The target is a ferredoxin from cyanobacteria (Cyanophyceae). The site on it spans several strands and their neighbouring loops, and the binder is a 112-residue nanobody.

Target sequence: MNSSPIRQVFVCQHLTCSKDGAAKVLATLQQQKIVNVSIKACGCLGLCGSGPIVVVFPDNVYYWHVTPKKALAIIETHLLGNVEIPSMMHPRLHPN

Starting nanobody: EVQLVESGGGLVQAGGSLRLSCVASGIGSDLLAMAWYRQPPGNERDWVATILGSLTVYADSVKGRFTVSRDNAKNTLYLQMNSLEPEDTATYYCWDVERQIWGQGTLVTVSS

Modelled complex:
Amino acid sequence: MNSSPIRQVFVCQHLTCSKDGAAKVLATLQQQKIVNVSIKACGCLGLCGSGPIVVVFPDNVYYWHVTPKKALAIIETHLLGNVEIPSMMHPRLHPN
Amino acid sequence: EVQLVESGGGLVQAGGSLRLSCVASGIGSDLLAMAWYRQPPGNERDWVATILGSLTVYADSVKGRFTVSRDNAKNTLYLQMNSLEPEDTATYYCWDVERQIWGQGTLVTVSS
Repeated sequence: MNSSPIRQVFVCQHLTCSKDGAAKVLATLQQQKIVNVSIKACGCLGLCGSGPIVVVFPDNVYYWHVTPKKALAIIETHLLGNVEIPSMMHPRLHPN
Repeated sequence: EVQLVESGGGLVQAGGSLRLSCVASGIGSDLLAMAWYRQPPGNERDWVATILGSLTVYADSVKGRFTVSRDNAKNTLYLQMNSLEPEDTATYYCWDVERQIWGQGTLVTVSS
């Protein structure tokens, strides 16, 4: 697989999802322009206590407790490198 | 045990509309993270749309034409399909993300 697929990435900005951390995560993701990737804020995902949450479509990958450092890993490994990061996946949305 | 049952499929002419339903039954169903997929004849199952909390996301091929919604009082997920095209012909499945359960599917055939 030599080309990046078209992707939509959302960062939850809801108050119950560690709003200050989520704003930094969004800013980190948006600082790097990535071909075929849209990165936007979104509202409540109903996953209180799981934030900051980053979700990637059409991959259907849901990352939780994302920090700016982890956001850089998402960029490099997942969005640019096409390899998902299982250790960062939300356990409720990625059950065994 | 959670079960998902899709309905509302049928034969429709190009340009027409259909609304699909996915009724969830069983203990523990909350419809928090639900998706629609479709499998065209002779092809693999493709992602169509996801609803996660208040977020709705669509595949590029259906954006602007399809709308996913949920009625928690009725434990029902909906897919409103407008401006249907022959390439939308497929069996449509709902998927519960948390429980990893598929419905049995409902066939949509769009004639030209």

None of these nanobodies has been made or assayed, so every structure and binding effect is a prediction. Numbering runs sequentially along each chain and follows no antibody scheme. Each mutant is built from the best design so far, the incumbent, and compared with it.

## Mutant 1: L55M

In the binder's CDR2 loop, L55 rests against target F10, C42 and L45. Is L55M predicted to disrupt association with the target?

Yes, modelled association suffers. Methionine still touches target F10 and C42 but misses L45, and binder T50 loses its hydrogen bond to target N60. Branched leucine probably fills this nonpolar patch better than a flexible, unbranched chain.

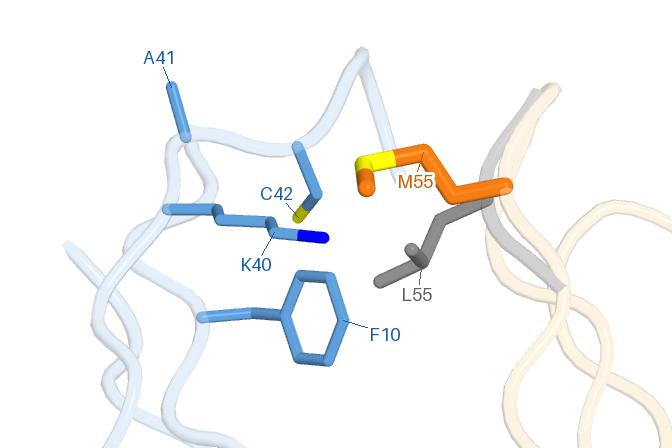
L55M near target F10 and C42, with the old binder laid onto the new pose; the old side chain is gray, the new one orange and target residues blue. Each close-up shows one of several predicted models, with close polar atoms joined by dashes; the text goes by what most predictions agree on, which may be fewer bonds.

## Mutant 2: Y58N

Binder Y58, in CDR2, hydrogen-bonds through its backbone to target Q8. Does Y58N strengthen or weaken the modelled complex?

It does neither to any clear degree, and the incumbent stays. Asparagine makes the same backbone bond, which suggests that the side chain matters little here.

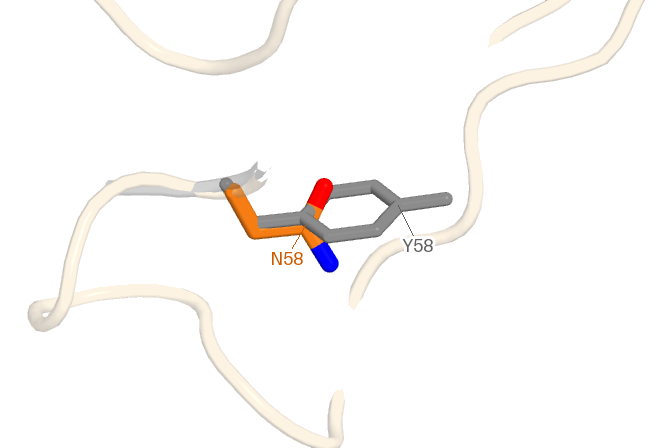
Y58N, with no target residue close enough to be drawn.

## Mutant 3: L55R

Suppose L55R replaces the binder leucine that lies against target F10, C42 and L45. What happens to binding?

It is predicted to weaken. The nanobody adopts a different pose, with arginine touching target L93 and P95 and hydrogen-bonding to the L93 backbone. The original nonpolar patch presumably offers a charge little compensation for leaving water.

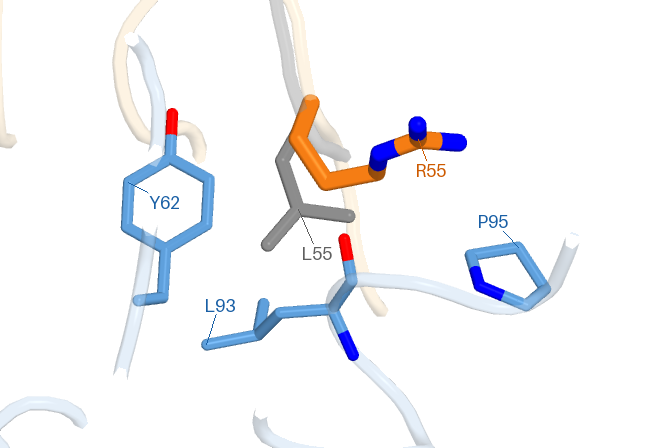
L55R with target Y62, L93 and P95, the old binder laid onto the new pose.

## Mutant 4: L32N

In CDR1, binder L32 contacts target G46 and L47. How would L32N change the interaction?

It would weaken it, according to the model. Asparagine hydrogen-bonds to the backbone of target L45, but the pose shifts, and binder T50 and S54 lose their bonds to target N60 and C44, respectively. The new polar contact apparently cannot repay these losses and the missing leucine packing.

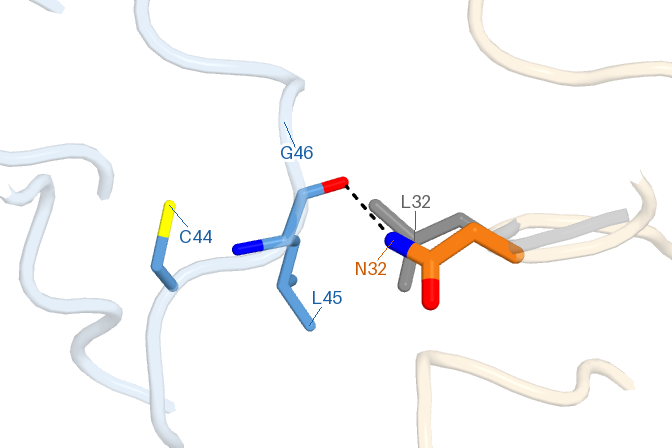
L32N with target C44, L45 and G46, the old binder laid onto the new pose.

## Mutant 5: T50L

Binder T50, in CDR2, touches target F57 and hydrogen-bonds to N60. In the computational model, does T50L tighten or loosen the complex?

It loosens it greatly, and no reliable pose emerges. There are thus no new contacts to interpret, though leucine's extra bulk and lack of a hydroxyl are both plausible causes.

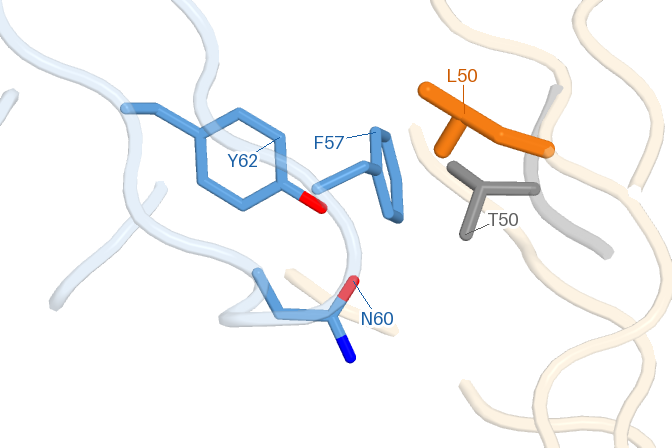
T50L with target F57, N60 and Y62.

## Mutant 6: V97L

In CDR3, binder V97 sits against target Y62 and L93. Does V97L disrupt the predicted association?

Yes, severely. Leucine keeps only the contact with target Y62. Elsewhere, binder Y37 loses its hydrogen bond to target N60, and binder V57 and Y58 let go of target Q8. One added carbon may be enough to keep the wider interface from seating properly.

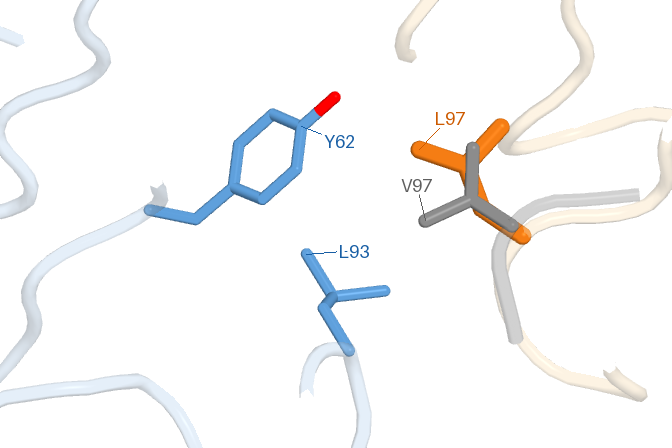
V97L with target Y62 and L93.

## Mutant 7: S54V

Binder S54, in CDR2, hydrogen-bonds to the backbone of target C44 through both its own backbone and its side chain. Does S54V strengthen or weaken the complex?

It weakens the modelled complex. Valine only grazes target G43 and C44, the bonds disappear, and binder L55 parts from target L45. Exposed backbone probably suits a small hydrogen-bonding partner better than a branched hydrocarbon.

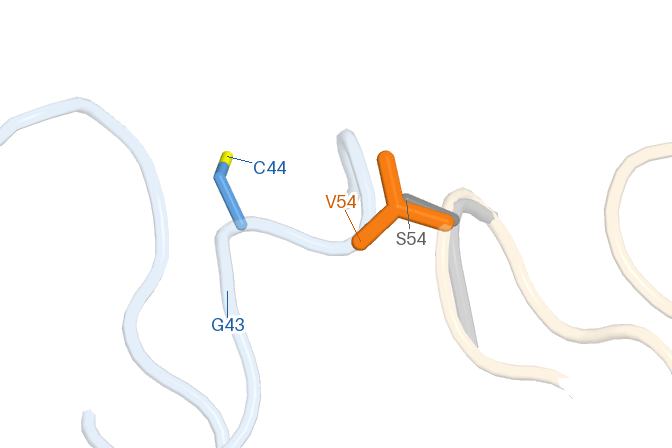
S54V with target G43 and C44.

## Mutant 8: A33L

Binder A33, in CDR1, just brushes target L93. Suppose A33L is introduced. What happens to binding?

It is predicted to improve, and this mutant becomes the incumbent. Leucine reaches target Y62, binder L52 trades that residue for target F10 and V55, and binder W47 gains contact with target N60. Fuller packing seems to outweigh the loss of binder T50's hydrogen bond to target N60 and of the backbone-to-backbone bond between binder S54 and target C44.

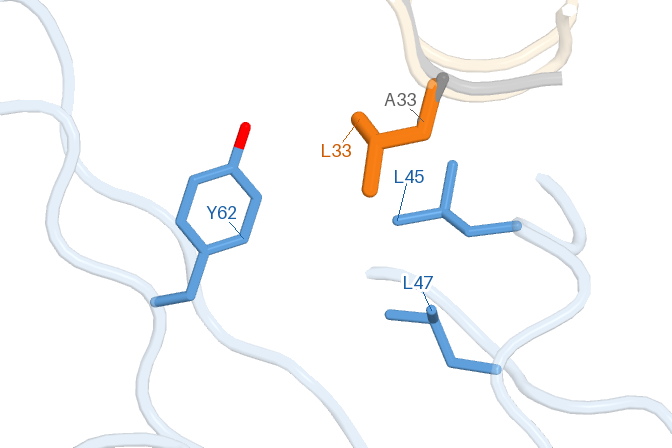
A33L with target L45, L47 and Y62, the old binder laid onto the new pose.

## Mutant 9: T50K

Binder T50 now leans on target F57 without its earlier hydrogen bond. How would T50K change the interaction?

It is expected to weaken it sharply, and the model cannot place the nanobody with confidence. As with leucine, the side chain may be too large, and burying lysine's charge could add to the cost.

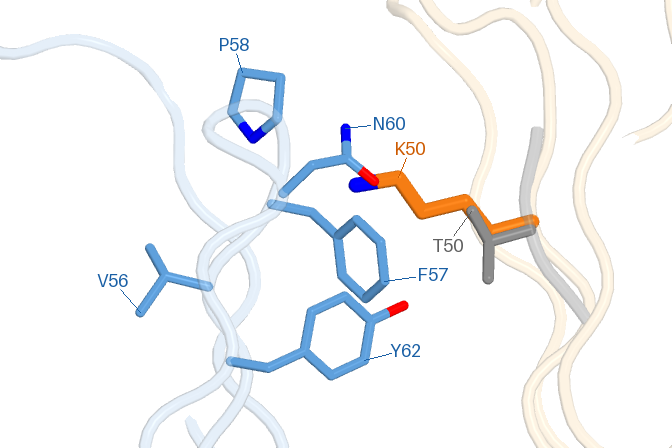
T50K laid onto the incumbent's pose, near target F57, P58, N60 and Y62.

## Mutant 10: L33R

The binder's new L33 touches target Y62. In the model, does L33R tighten or loosen the complex?

It loosens it considerably. Arginine contacts target L47 instead, while binder L52, V97 and E98 lose target F10, L93 and L47, respectively. A long, charged side chain probably unsettles this largely hydrophobic cluster.

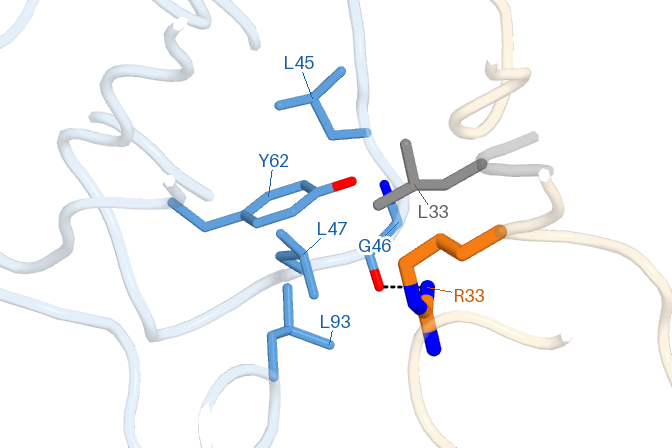
L33R among target L45, L47, Y62 and L93.

## Mutant 11: G53R

Binder G53, in CDR2, makes only glancing contact with target L45. Does G53R disrupt association?

No, predicted association improves, and the incumbent now carries A33L/G53R. Arginine lies along target L45 and hydrogen-bonds to its backbone. Binder L33 switches from target Y62 to L45, and binder L52 gives up target F10 and V55. Arginine likely suits this spot because its hydrocarbon stem can cover a leucine while its polar groups can bond to backbone.

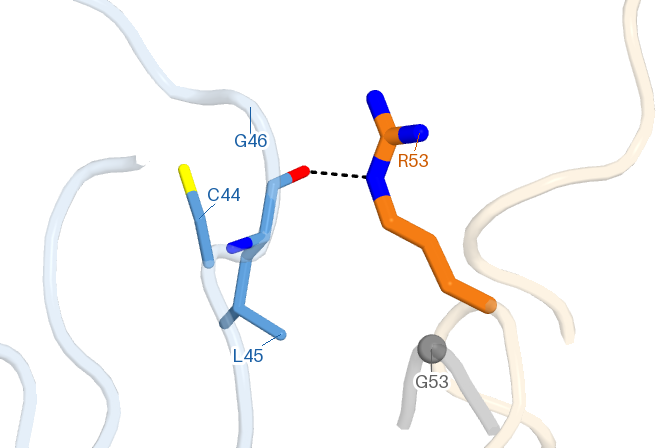
G53R with target C44, L45 and G46.

## Mutant 12: L55F

In this incumbent, binder L55 rests on target F10 alone. Does L55F strengthen or weaken the complex?

It weakens the computed complex, although phenylalanine touches both target F10 and C42. The contacts do not explain this; perhaps a rigid ring matches the surface less well than leucine.

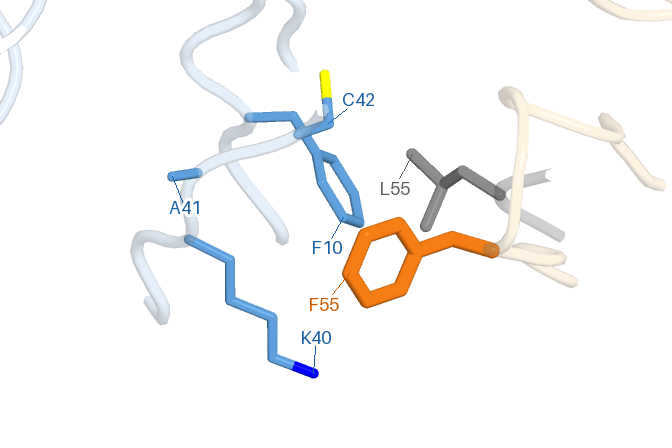
L55F with target F10, K40, A41 and C42.

## Mutant 13: L52W

Binder L52, in CDR2, nestles among target L45, F57 and Y62. Suppose L52W is introduced. What happens to binding?

It is predicted to weaken greatly. Tryptophan reaches target C12, L45, V55 and Y62, but the pose shifts, separating binder L33 from target L47 and binder V97 from target L93. The large ring probably makes room for itself at its neighbours' expense.

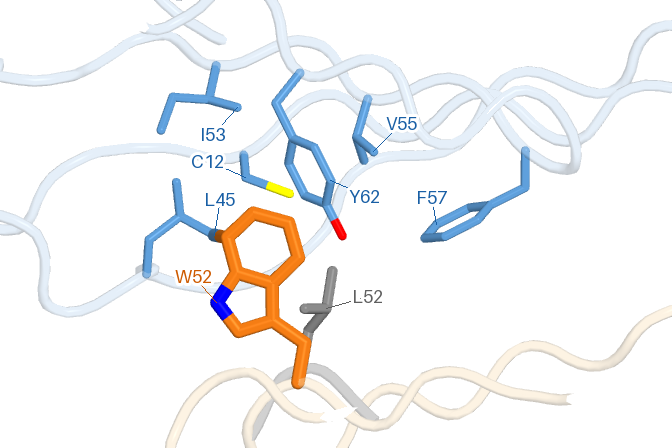
L52W among target C12, L45, V55, F57 and Y62.

## Mutant 14: T50V

Binder T50 still contacts target F57. How would T50V, which swaps a hydroxyl for a methyl, change the interaction?

It would weaken it markedly in the model. Valine retains target F57, but binder L33 and L52 lose target L45, and binder V57 loses target F10. Binder framework residues Y37, W47 and W95 make new contacts with target P95, P58 and H94, respectively. Since valine is about threonine's size, bulk alone cannot explain this position. The hydroxyl probably matters, even though it shows no bond to the target in the incumbent.

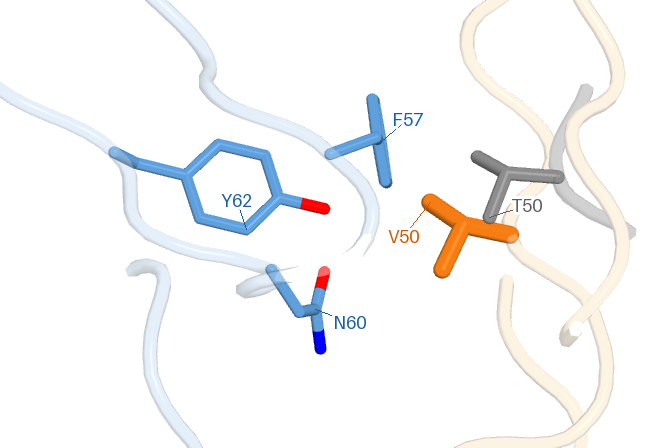
T50V with target F57, N60 and Y62.

## Mutant 15: L52Q

L52Q puts an amide where the binder's leucine meets target L45, F57 and Y62. Does it tighten or loosen the modelled complex?

It loosens it drastically, leaving no trustworthy pose. Glutamine probably finds too few hydrogen-bonding partners here. Together with the tryptophan mutant, this suggests a pocket selective for both size and nonpolar character.

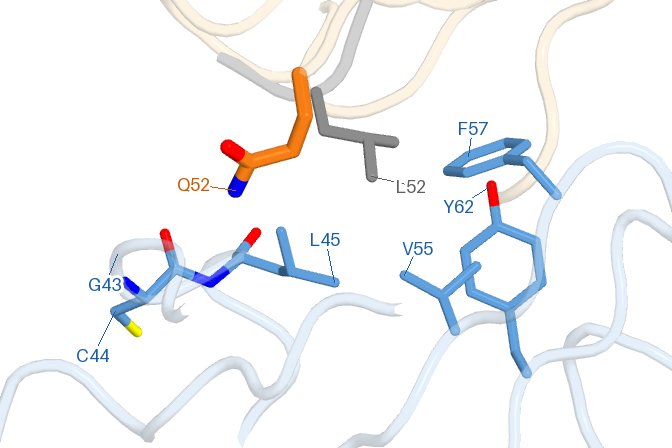
L52Q laid onto the incumbent's pose, near target L45, V55, F57 and Y62.

## Mutant 16: L33V

Binder L33 now lies against target L45 and L47. Is L33V predicted to disrupt association?

Yes, badly. Valine touches target Y62 and L93 instead. Binder T50 and S54 regain hydrogen bonds, but binder R53 loses its bond to target L45, and binder L52 and V97 lose target F57 and Y62, respectively. Valine, like the original alanine, may be too short to support the packing that leucine allows.

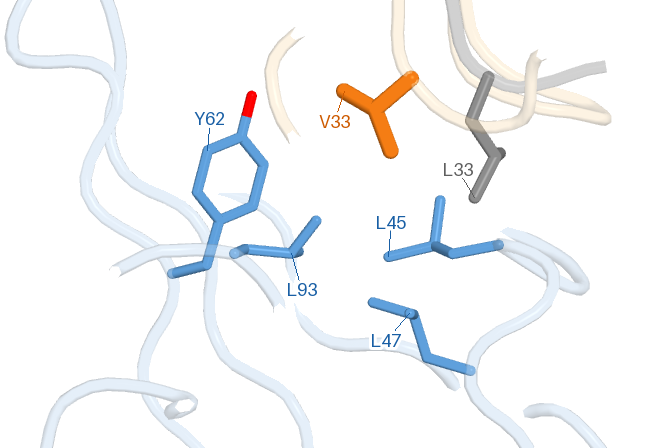
L33V among target L45, L47, Y62 and L93.

## Mutant 17: L55M

L55M is now made alongside A33L/G53R, where binder L55 touches target F10. Does the mutation strengthen or weaken this complex?

It weakens the predicted complex greatly, a larger setback than in the starting design. The pose shifts, methionine ends up against target R92 and L93, and binder L52 loses target F57. Leucine may help hold CDR2 in place, and the cost of replacing it appears to depend on the surrounding sequence.

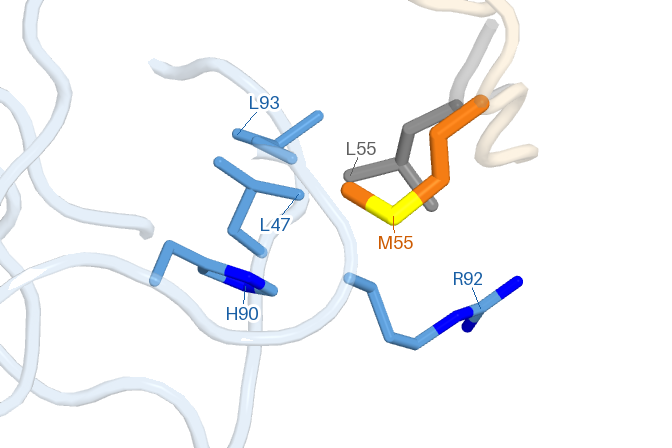
L55M with target L47, H90, R92 and L93, the old binder laid onto the new pose.

## What the target wants

The best design overall carries A33L/G53R. It is predicted to bind better than the starting nanobody, and its interface is modelled with confidence.

Final nanobody: EVQLVESGGGLVQAGGSLRLSCVASGIGSDLLLMAWYRQPPGNERDWVATILRSLTVYADSVKGRFTVSRDNAKNTLYLQMNSLEPEDTATYYCWDVERQIWGQGTLVTVSS

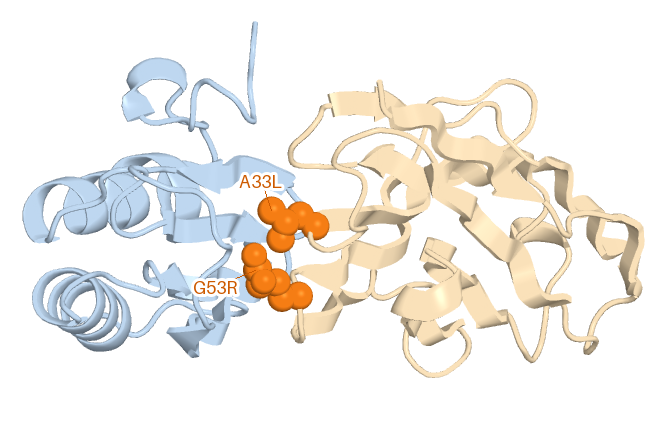
The final complex, with the target pale blue, the binder pale orange and the A33L/G53R side chains as orange spheres.

The predictions favor a closely fitted hydrophobic centre built on three binder leucines: L33 against target L45 and L47, L52 among target L45, F57 and Y62, and L55 on target F10. Beside them, they favor threonine at binder position 50 against target F57, compact valine at 97 against target Y62 and L93, and arginine over glycine at 53, where it both covers target L45 and bonds to its backbone. Binder W47, V57, E98 and Q100 complete the interface, though no mutant probes them. In the starting design, the model also prefers binder L32 to asparagine and S54 to valine, while position 58 tolerates asparagine.

The same predictions argue against arginine at binder positions 33 and 55, an amide at 52, aromatic bulk at 52 or 55, and giving up threonine at 50. Even conservative mutations such as T50V, L33V and V97L carry large predicted costs, so this site appears to select for exact shape and chemistry as well as hydrophobicity.